# Substitutions in a nanobody modelled against EngB

The target was the probable GTP-binding protein EngB from unclassified Gammaproteobacteria: MTLSLDFRQAEFLTSAHTLAQLPVDKGREVAFAGRSNSGKSSVLNLITDHKGLARISRTPGRTRTMNSFALGEAVRLVDLPGYGYARVPKNLREYWDKTMNNYLSTRESLTGLVLITDIRRELCDSDRLLLEWCQAVDLPVHVLLNKADKMSRGASHGVLQKIKKGSKSREVSVQLFSVLKKTGIDELRNWITAHLLDRR

The starting binder was a nanobody (VHH): QVQLQESGGGLVQPGGSLRLSCAASGDVSTIKLMGWYRQSPGKQRELVATILASGSTFHVYSVKGRFTISRENAKNAWYLQMNSLKPEDTGVYYCHAVVASRPQSWGQGTQVTVSS

Structure prediction before any mutation:
């Protein structure tokens, strides 16, 4: 990558409940998705070096907004609502399903998706469905195996290699990540920059 | 490029049925996803249903169990079977497709009116 972004300049643009409330669909954006409690907000705050940029929900599964952050002219990060709680209200589940399908199907400026996972847990049904839809629309996906500090180096590398082997037929990349140890930041920033500035 | 043409709209009584058709032409082998959207007067266009090339489908909750999206590859056609129609289903229905590398195509729309 010969171009760069200064992630520290990320600024809140807007909260949207519906796609119509998102910023004008021009330029390029990378979205962040993941099961609630995967650490998605913490990852966003870490890579932007901004403690309060993405709010960490104290009541997981109750957020109904897509939050957009400007990272440059017509360049955005989008924090999607979390999912996957066992005891969510039915209308919140329906909102998520409709919003994700509509977003992935129609958002032209969407150029990549970062899927935040907890390395210790199997992908949930919503994770797998999201990957299926991304593949269907040829959207690049970067899987972040977060909380890698909770495993030994050998165990975490084993999980990484297993996922790499299983995903070779798709535009899926994967990396280890730890918010606590601050590892993997540059690799993640580089992936995001590549998909916001240069599609090769 | 892909061009889409809807048909099958019309006037129907509450509880009735209609089948919308979307005929695709052009480079149809590149279609990855097909959707149906609708727009009532004074409202924004909203998602109704989607179908992937794999056959996986999604229906918004308000139509689930009443509407079924399907495809017929031999005719390059996709359908929306609408049963148990209600007045709130009234609107212009648009066929939508996403093709390889994410370009979108939209049809011109077909009017569906549910009233006695």
């Amino acid at each position: 990558m010969t171009l760069s972004l200064d992630f520290r300049q990320a600024e809140f643009l807007t909260s949207a409940h519906t796609l119509a409330q998102l910023p004008v669909d021009k330029g390029r954006e990378v979205a962040f998705a993941g099961r609630s409690n995967s650490g998605k907000s913490s990852v966003l705050n870490l890579i932007t070096d901004h403690k309060g940029l993405a709010r960490i929900s104290r009541t997981p599964g109750r957020t109904r907004t897509m939050n957009s952050f400007a990272l440059g002219e017509a360049v955005r990060l989008v924090d999607l609502p979390g999912y996957g709680y066992a005891r969510v209200p039915k209308n919140l589940r329906e909102y998520w399903d409709k919003t994700m399908n509509n977003y992935l199907s129609t958002r032209e400026s969407l150029t990549g998706l970062v899927l935040i996972t907890d390395i210790r847990r199997e992908l949930c049904d919503s994770d797998r469905l999201l990957l299926e839809w991304c593949q269907a629309v040829d959207l690049p996906v970067h899987v972040l195996l977060n909380k890698a500090d909770k495993m030994s180096r050998g165990a975490s590398h084993g999980v990484l290699q297993k996922i790499k082997k299983g995903s070779k037929s798709r535009e899926v990349s994967v990396q280890l990540f730890s918010v606590l140890k601050k590892t993997g930041i540059d690799e993640l920033r580089n992936w995001i920059t590549a998909h916001l500035l240069d599609r090769r | 490029q892909v061009q889409l043409q809807e048909s099958g709209g019309g006037l129907v009584q509450p509880g009735g049925s209609l089948r919308l058709s979307c005929a695709a032409s052009g480079d149809v082998s590149t279609i990855k996803l097909m959707g149906w959207y609708r727009q009532s007067p004074g409202k924004q266009r909203e998602l109704v249903a989607t179908i992937l090339a794999s056959g996986s489908t999604f229906h918004v909750y308000s139509v689930k169990g009443r509407f079924t999206i399907s495809r017929e590859n031999a005719k390059n056609a996709w359908y929306l079977q609408m049963n148990s129609l209600k007045p709130e289903d009234t609107g212009v229905y648009y066929c939508h497709a996403v093709v390889a590398s994410r370009p979108q195509s939209w049809g011109q729309g077909t009017q569906v009116t549910v009233s006695s």

The site comprised helical stretches of the target around Lys90–Thr106 and Glu132–Val137, together with the loops following them. The nanobody met it with all three complementarity-determining regions (CDRs) and part of its framework. Residues are numbered sequentially along each chain, not by an antibody scheme.

All structures and changes in binding were computed, not measured. Each candidate was made from, and compared with, the best design to that point, called the parent.

## S56R

The S56R candidate's affinity was estimated to be higher than the parent's. In CDR2, Ser56 had hydrogen-bonded to target Glu132. Arginine formed a salt bridge with that residue and lay against both it and target Leu129, so its charge and reach probably both helped. Binder Lys32 also gained contact with target Ala136. S56R was carried forward.

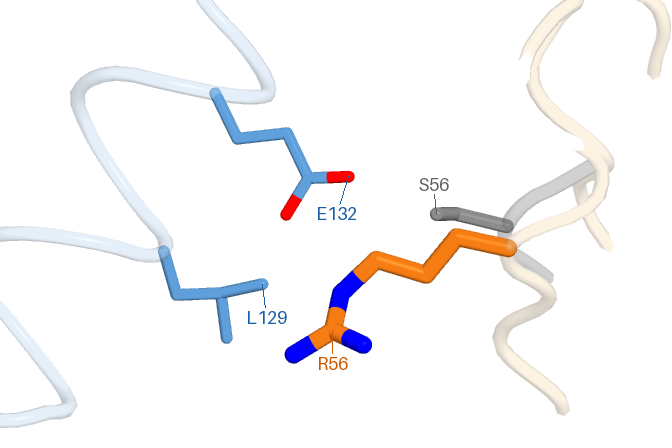
S56R beside target Leu129 and Glu132, with the old side chain gray, the new one orange and target residues blue. Only one of the repeated predictions is pictured each time, with dashes for its possible hydrogen bonds; a bond that most other predictions lack is treated as absent in the text.

## R56K/Q104N

With R56K/Q104N, the target was predicted to be held far more weakly. Lys56 kept the salt bridge to target Glu132 but lost arginine's packing. In CDR3, the shorter Asn104 gave up glutamine's packing and backbone hydrogen bond at target Thr106, bonding to Glu108 instead. Binder Ser101 and Arg102 also lost hydrogen bonds, to target Asp138 and Leu110 respectively. Chemically conservative substitutions thus appeared to unsettle neighboring contacts.

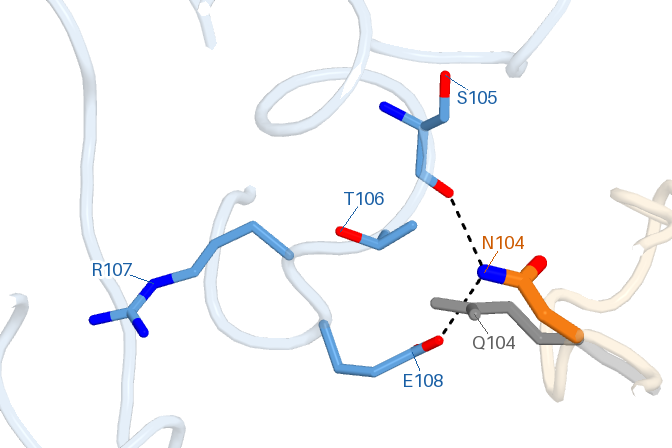
Q104N beside target Ser105, Thr106, Arg107 and Glu108.

## L52R/S54I/H96R/Q104K

L52R/S54I/H96R/Q104K made the nanobody a roughly equivalent binder in the prediction, though in a different pose. Arg52 exchanged leucine's packing against target Glu132, Trp133 and Ala136 for a salt bridge to Asp138 and a hydrogen bond to the Gln135 backbone. Arg96 paired with target Glu108 and bonded to the backbone of Ser105. Ile54 made no lasting contact, and Lys104 left target Thr106 to graze Glu108. The new charge pairs may have offset the losses, and the parent was retained.

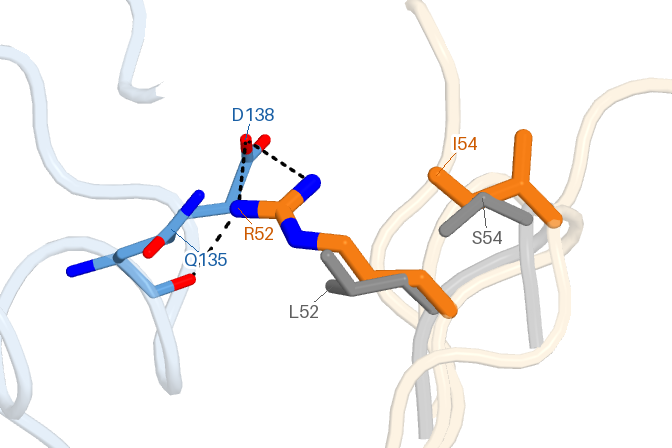
L52R and S54I with target Gln135 and Asp138, the old binder superposed on the new pose.

## L52A/F58Y

Affinity was estimated to be far lower for L52A/F58Y, and no reliable binding arrangement emerged. In the parent's CDR2, Leu52 had covered target Glu132, Trp133 and Ala136, while Phe58 rested against Asp97, Lys98, Asn101 and Trp133. Alanine removed nonpolar surface and tyrosine added a hydroxyl to a well-surrounded ring; either could have been responsible.

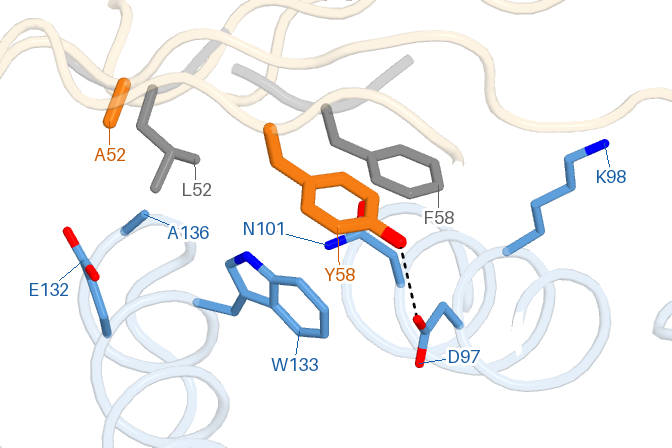
F58Y and L52A among target Asp97, Lys98, Asn101, Glu132, Trp133 and Ala136.

## M34V/V99L

With M34V/V99L, a tighter hold on the target was predicted. Neither position, in CDR1 and CDR3 respectively, touched the target consistently before or after, so any effect was presumably indirect. Elsewhere, binder Arg56 reached target Trp133 and binder Tyr61 hydrogen-bonded to Lys90, while binder Leu52 lost contact with Glu132. Both substitutions were kept.

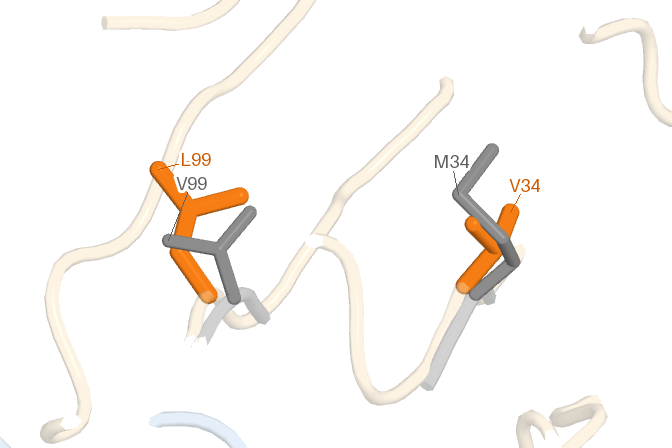
M34V and V99L, with no target residue near enough to be drawn.

## L52T/A53S/A100R/S101G

Relative to the parent, L52T/A53S/A100R/S101G gave a better predicted binder. Thr52 kept leucine's contact with target Ala136 but not Trp133, and position 53 stayed clear of the target. Arg100, like alanine, only brushed target Asp138, to which Gly101 preserved a main-chain hydrogen bond that needs no side chain. Binder Leu33 and Thr50 also left target Trp133, and binder Tyr37 lost its bond to Asn102. These contacts did not explain the gain. All four substitutions were carried forward.

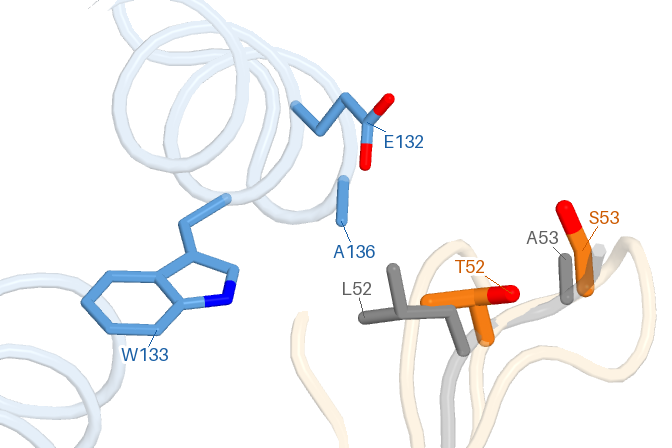
L52T and A53S near target Glu132, Trp133 and Ala136.

## T52S/R56F

The estimated affinity of T52S/R56F was close to that of the parent, which remained in place. Ser52 still met target Ala136, where binder Leu33 replaced Lys32 as a contact. Phe56 traded the salt bridge for packing against target Leu129, Glu132 and Trp133, suggesting that nonpolar contact could stand in for charge pairing here.

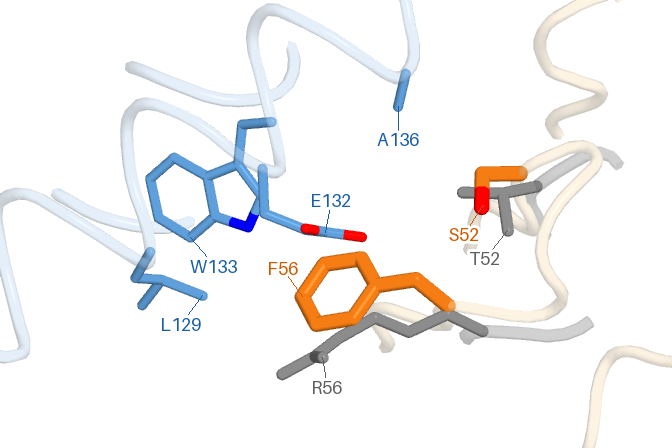
R56F and T52S beside target Leu129, Glu132, Trp133 and Ala136.

## R56G/F58S/R100W/R102T

R56G/F58S/R100W/R102T was expected to hold the target far more weakly, and could not be placed with confidence. It removed the salt bridge to target Glu132 and the ring of binder Phe58, and put a bulky indole near target Asp138. It also removed CDR3's Arg102, which had hydrogen-bonded to the target backbone at Leu104, Arg107, Leu110 and Val137 while lying against Asp138 and Leu139. No single loss could be blamed.

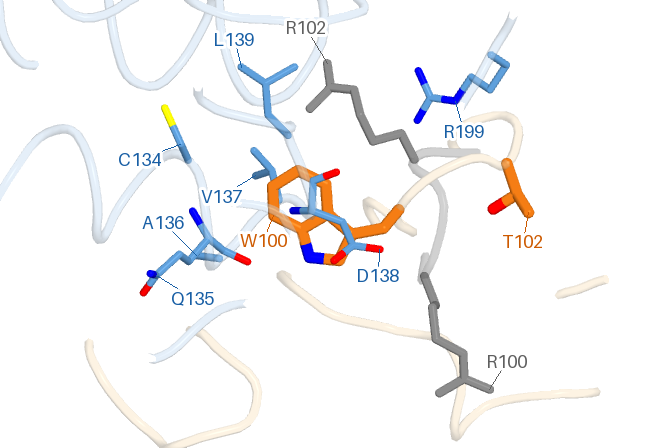
R102T and R100W, superposed on the parent's pose, near target Cys134 through Leu139 and Arg199.

## T52E/R56Y/F58H/Q104W

T52E/R56Y/F58H/Q104W made a much poorer binder in the model and changed the pose. Trp104 left target Thr106 and settled among Asn101, Leu104, Ser105, Trp133 and Val137. CDR2 lost its former contacts: Glu52 merely skimmed target Gln135, Tyr56 skimmed Lys168, and His58 lay loosely near Asp125, Arg128 and Glu132. The well-seated tryptophan apparently could not compensate.

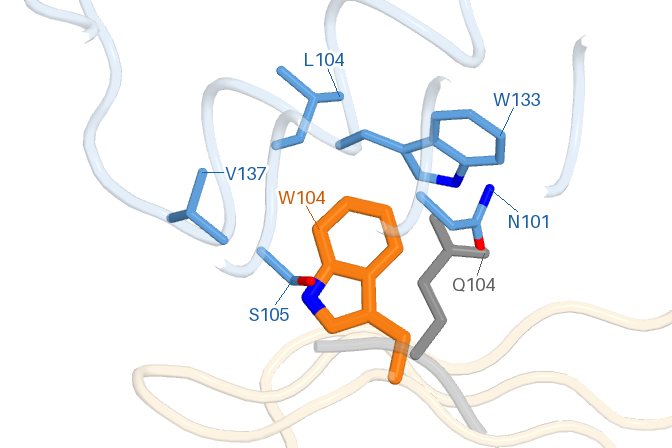
Q104W among target Asn101, Leu104, Ser105, Trp133 and Val137, the old binder superposed on the new pose.

## R102I

Affinity was estimated to fall steeply with R102I, and the model found no dependable complex. Isoleucine has no side-chain donor to replace arginine's hydrogen bonds to the target backbone. As a lone substitution, it pointed to Arg102 as an anchor.

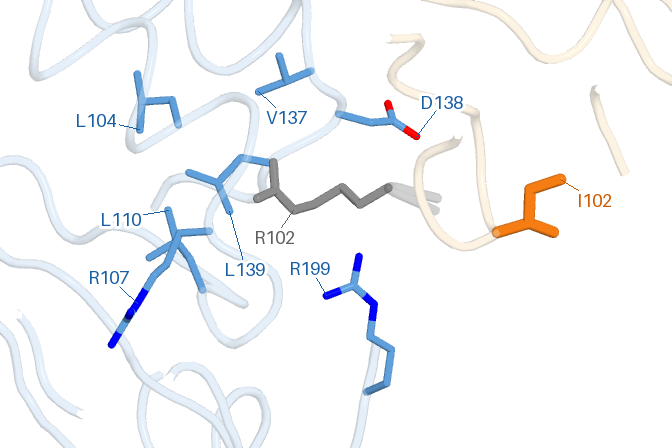
R102I, superposed on the parent's pose, near target Leu104, Arg107, Leu110 and Val137.

## K32Y/V98S/G101I/Q104H

With K32Y/V98S/G101I/Q104H, the predicted hold was far weaker and the placement uncertain. In the parent, CDR1's Lys32 had formed a salt bridge with target Asp138, which tyrosine cannot do, and binder Val98 had offered nonpolar contact to Ser105 and Val137. Ile101 may have constrained the backbone that bonded to target Asp138, and His104 altered the partner of target Thr106. These effects could not be separated.

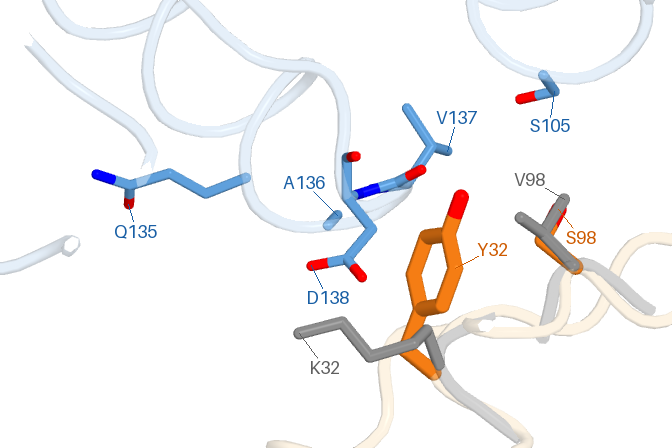
K32Y and V98S, superposed on the parent's pose, near target Ser105, Ala136, Val137 and Asp138.

## R102D

R102D made the nanobody a far poorer predicted binder, with no trustworthy pose. Aspartate is short and accepts hydrogen bonds, so it was probably ill suited to the target carbonyls that arginine had engaged. Nearby target Asp138 may also have repelled it.

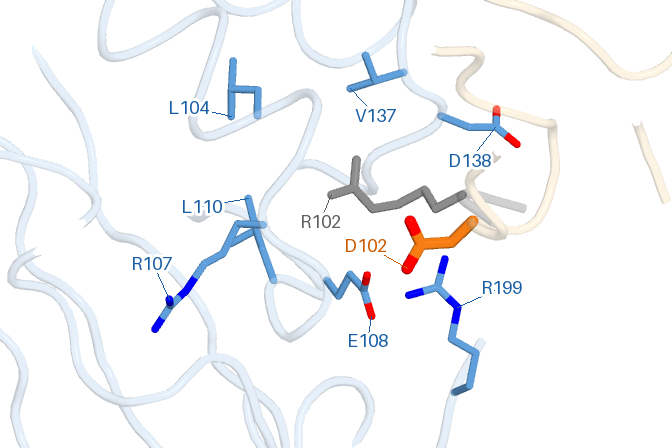
R102D, superposed on the parent's pose, near target Leu104, Arg107, Leu110, Val137 and Asp138.

## R56K/F58Y/R100S/Q104N

The affinity of R56K/F58Y/R100S/Q104N was estimated to be far below the parent's, and its position was unresolved. Arg100 had scarcely met the target, so suspicion fell on the changes facing target Glu132, the Asp97–Asn101 patch and Thr106. Those three substitutions had appeared in earlier weakened candidates, though never alone.

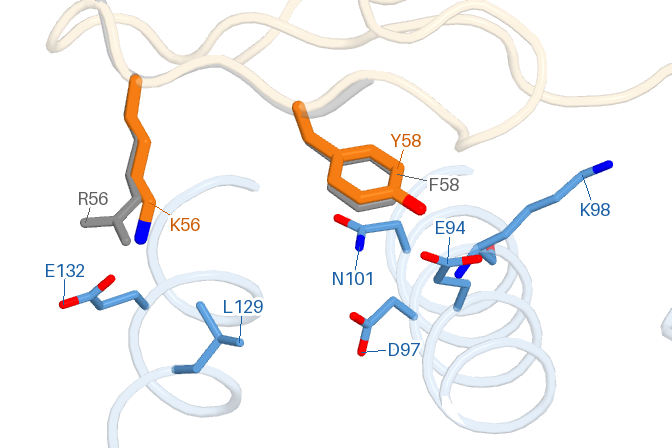
F58Y and R56K, superposed on the parent's pose, near target Asp97, Lys98, Asn101, Leu129 and Glu132.

## F58V/R102L

F58V/R102L was predicted to grip the target much more weakly, without a well-defined pose. Valine offered less surface than phenylalanine to target Asp97, Lys98 and Asn101, and leucine lacked arginine's hydrogen-bond donors. Since losing Arg102 alone had been so costly, the valine's contribution remained unknown.

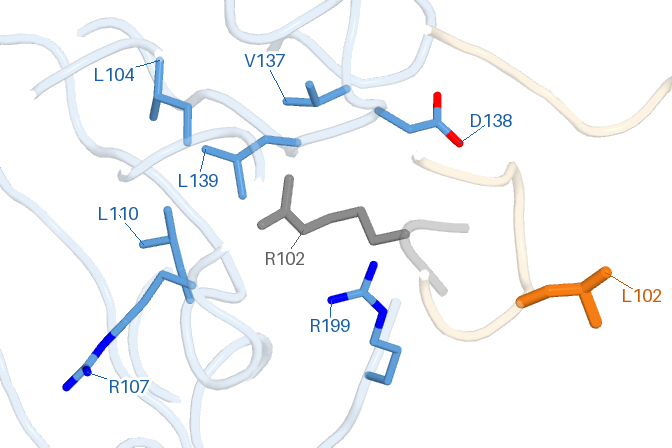
R102L, superposed on the parent's pose, near target Leu104, Arg107, Leu110 and Val137.

## L33N/T52S/R100F/R102Y

L33N/T52S/R100F/R102Y yielded a far poorer computed binder that could not be reliably positioned. Asn33 put a polar group where leucine had met target Val137, and Phe100 changed a marginal contact with target Asp138. Ser52 had been tolerated earlier alongside R56F. Replacing Arg102 was again a plausible, though unisolated, cause.

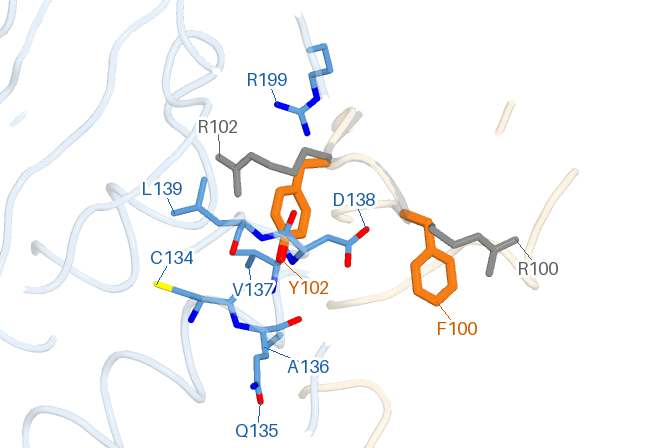
R102Y and R100F, superposed on the parent's pose, near target Cys134 through Leu139 and Arg199.

## L33D/R56N/H96L/R102L

Estimated affinity was far lower for L33D/R56N/H96L/R102L, whose docking remained uncertain. Asp33 brought charge to the contact with nonpolar target Val137, Asn56 could not form a salt bridge with target Glu132, and Leu96 replaced the histidine against target Ser105. The loss of Arg102 obscured what each of these cost.

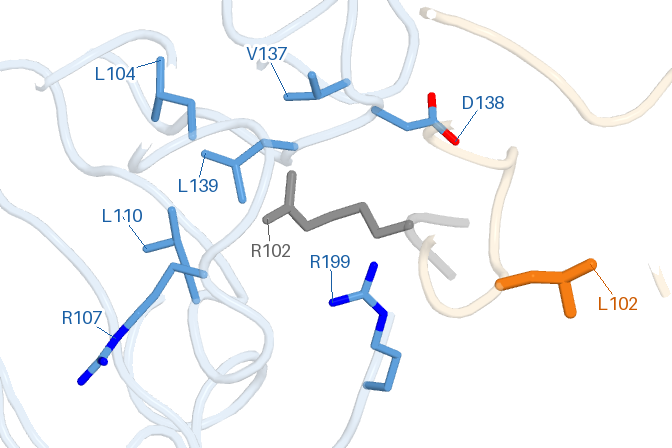
R102L, superposed on the parent's pose, near target Leu104, Arg107, Leu110, Val137 and Leu139.

## H96Y/Q104H

With H96Y/Q104H, the target was expected to be held far more weakly. Tyr96 kept histidine's contact with target Ser105, bonded to its backbone and reached Thr106. His104 lay against target Thr106 and Glu108, but its hydrogen bond went to the backbone of Ser105 instead of Thr106. The added contacts did not explain the decline, although losing glutamine's original bond may have contributed.

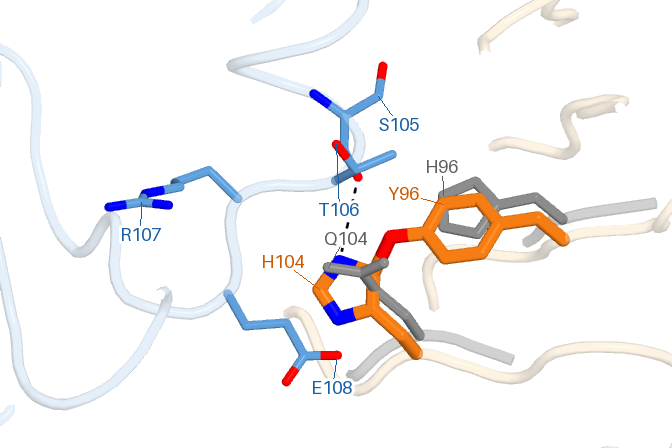
Q104H and H96Y beside target Ser105, Thr106, Arg107 and Glu108.

## R102Y

R102Y alone made a far poorer predicted binder, with no credible arrangement on the target. Tyrosine is long and can donate a hydrogen bond, but its rigid, neutral side chain probably could not reproduce the guanidinium's network with the target backbone.

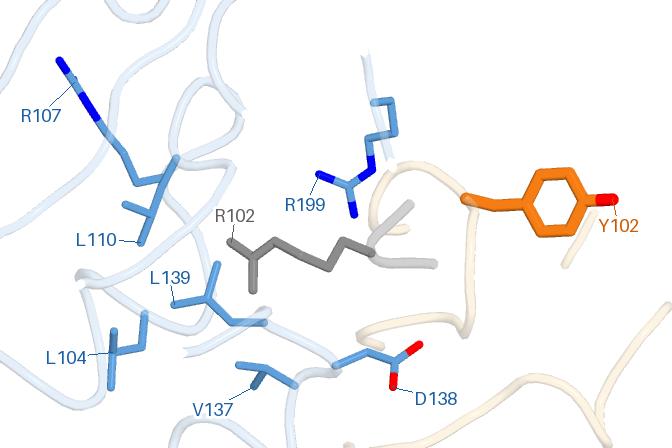
R102Y, superposed on the parent's pose, near target Leu104, Arg107, Leu110 and Val137.

## The final design

The best design carried M34V/L52T/A53S/S56R/V99L/A100R/S101G. It was predicted to bind far better than the starting nanobody, through a confidently modelled interface.

Its sequence was: QVQLQESGGGLVQPGGSLRLSCAASGDVSTIKLVGWYRQSPGKQRELVATITSSGRTFHVYSVKGRFTISRENAKNAWYLQMNSLKPEDTGVYYCHAVLRGRPQSWGQGTQVTVSS

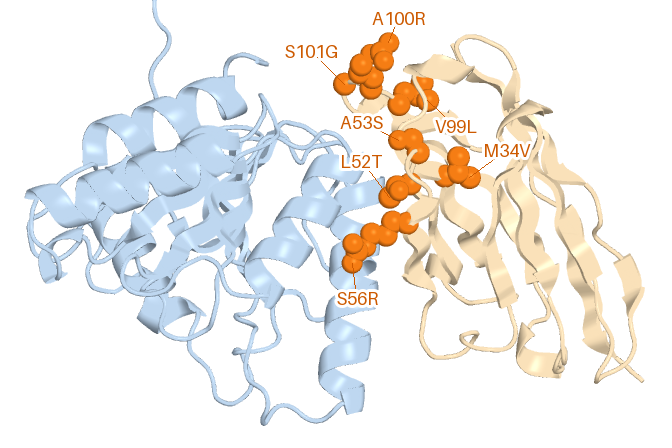
The final complex, with the target pale blue, the binder pale orange and side chains that differ from the start as orange spheres.

## What the predictions favored

Above all, the predictions favored arginine at binder position 102, donating hydrogen bonds to the target backbone at Leu104, Arg107, Leu110 and Val137. Nonpolar, acidic and aromatic replacements each caused a large predicted loss on their own.

At binder position 56, arginine paired with target Glu132 improved on serine, and phenylalanine, tested with T52S, did about as well. Both suggested a preference for a large side chain able to engage this helix. The small Thr52 sufficed against target Ala136.

Evidence elsewhere came only from combined substitutions. It favored keeping binder Phe58 against target Asp97, Lys98 and Asn101, Gln104 bonded to target Thr106, Lys32 paired with target Asp138, and nonpolar Leu33 and Val98 against target Val137. In the framework, the Glu46 salt bridge to target Lys98 persisted but was never tested.

The predictions argued against replacing Arg102, against assuming that conservative changes at positions 56, 58 and 104 were safe, and against taking extra contacts as evidence of tighter binding.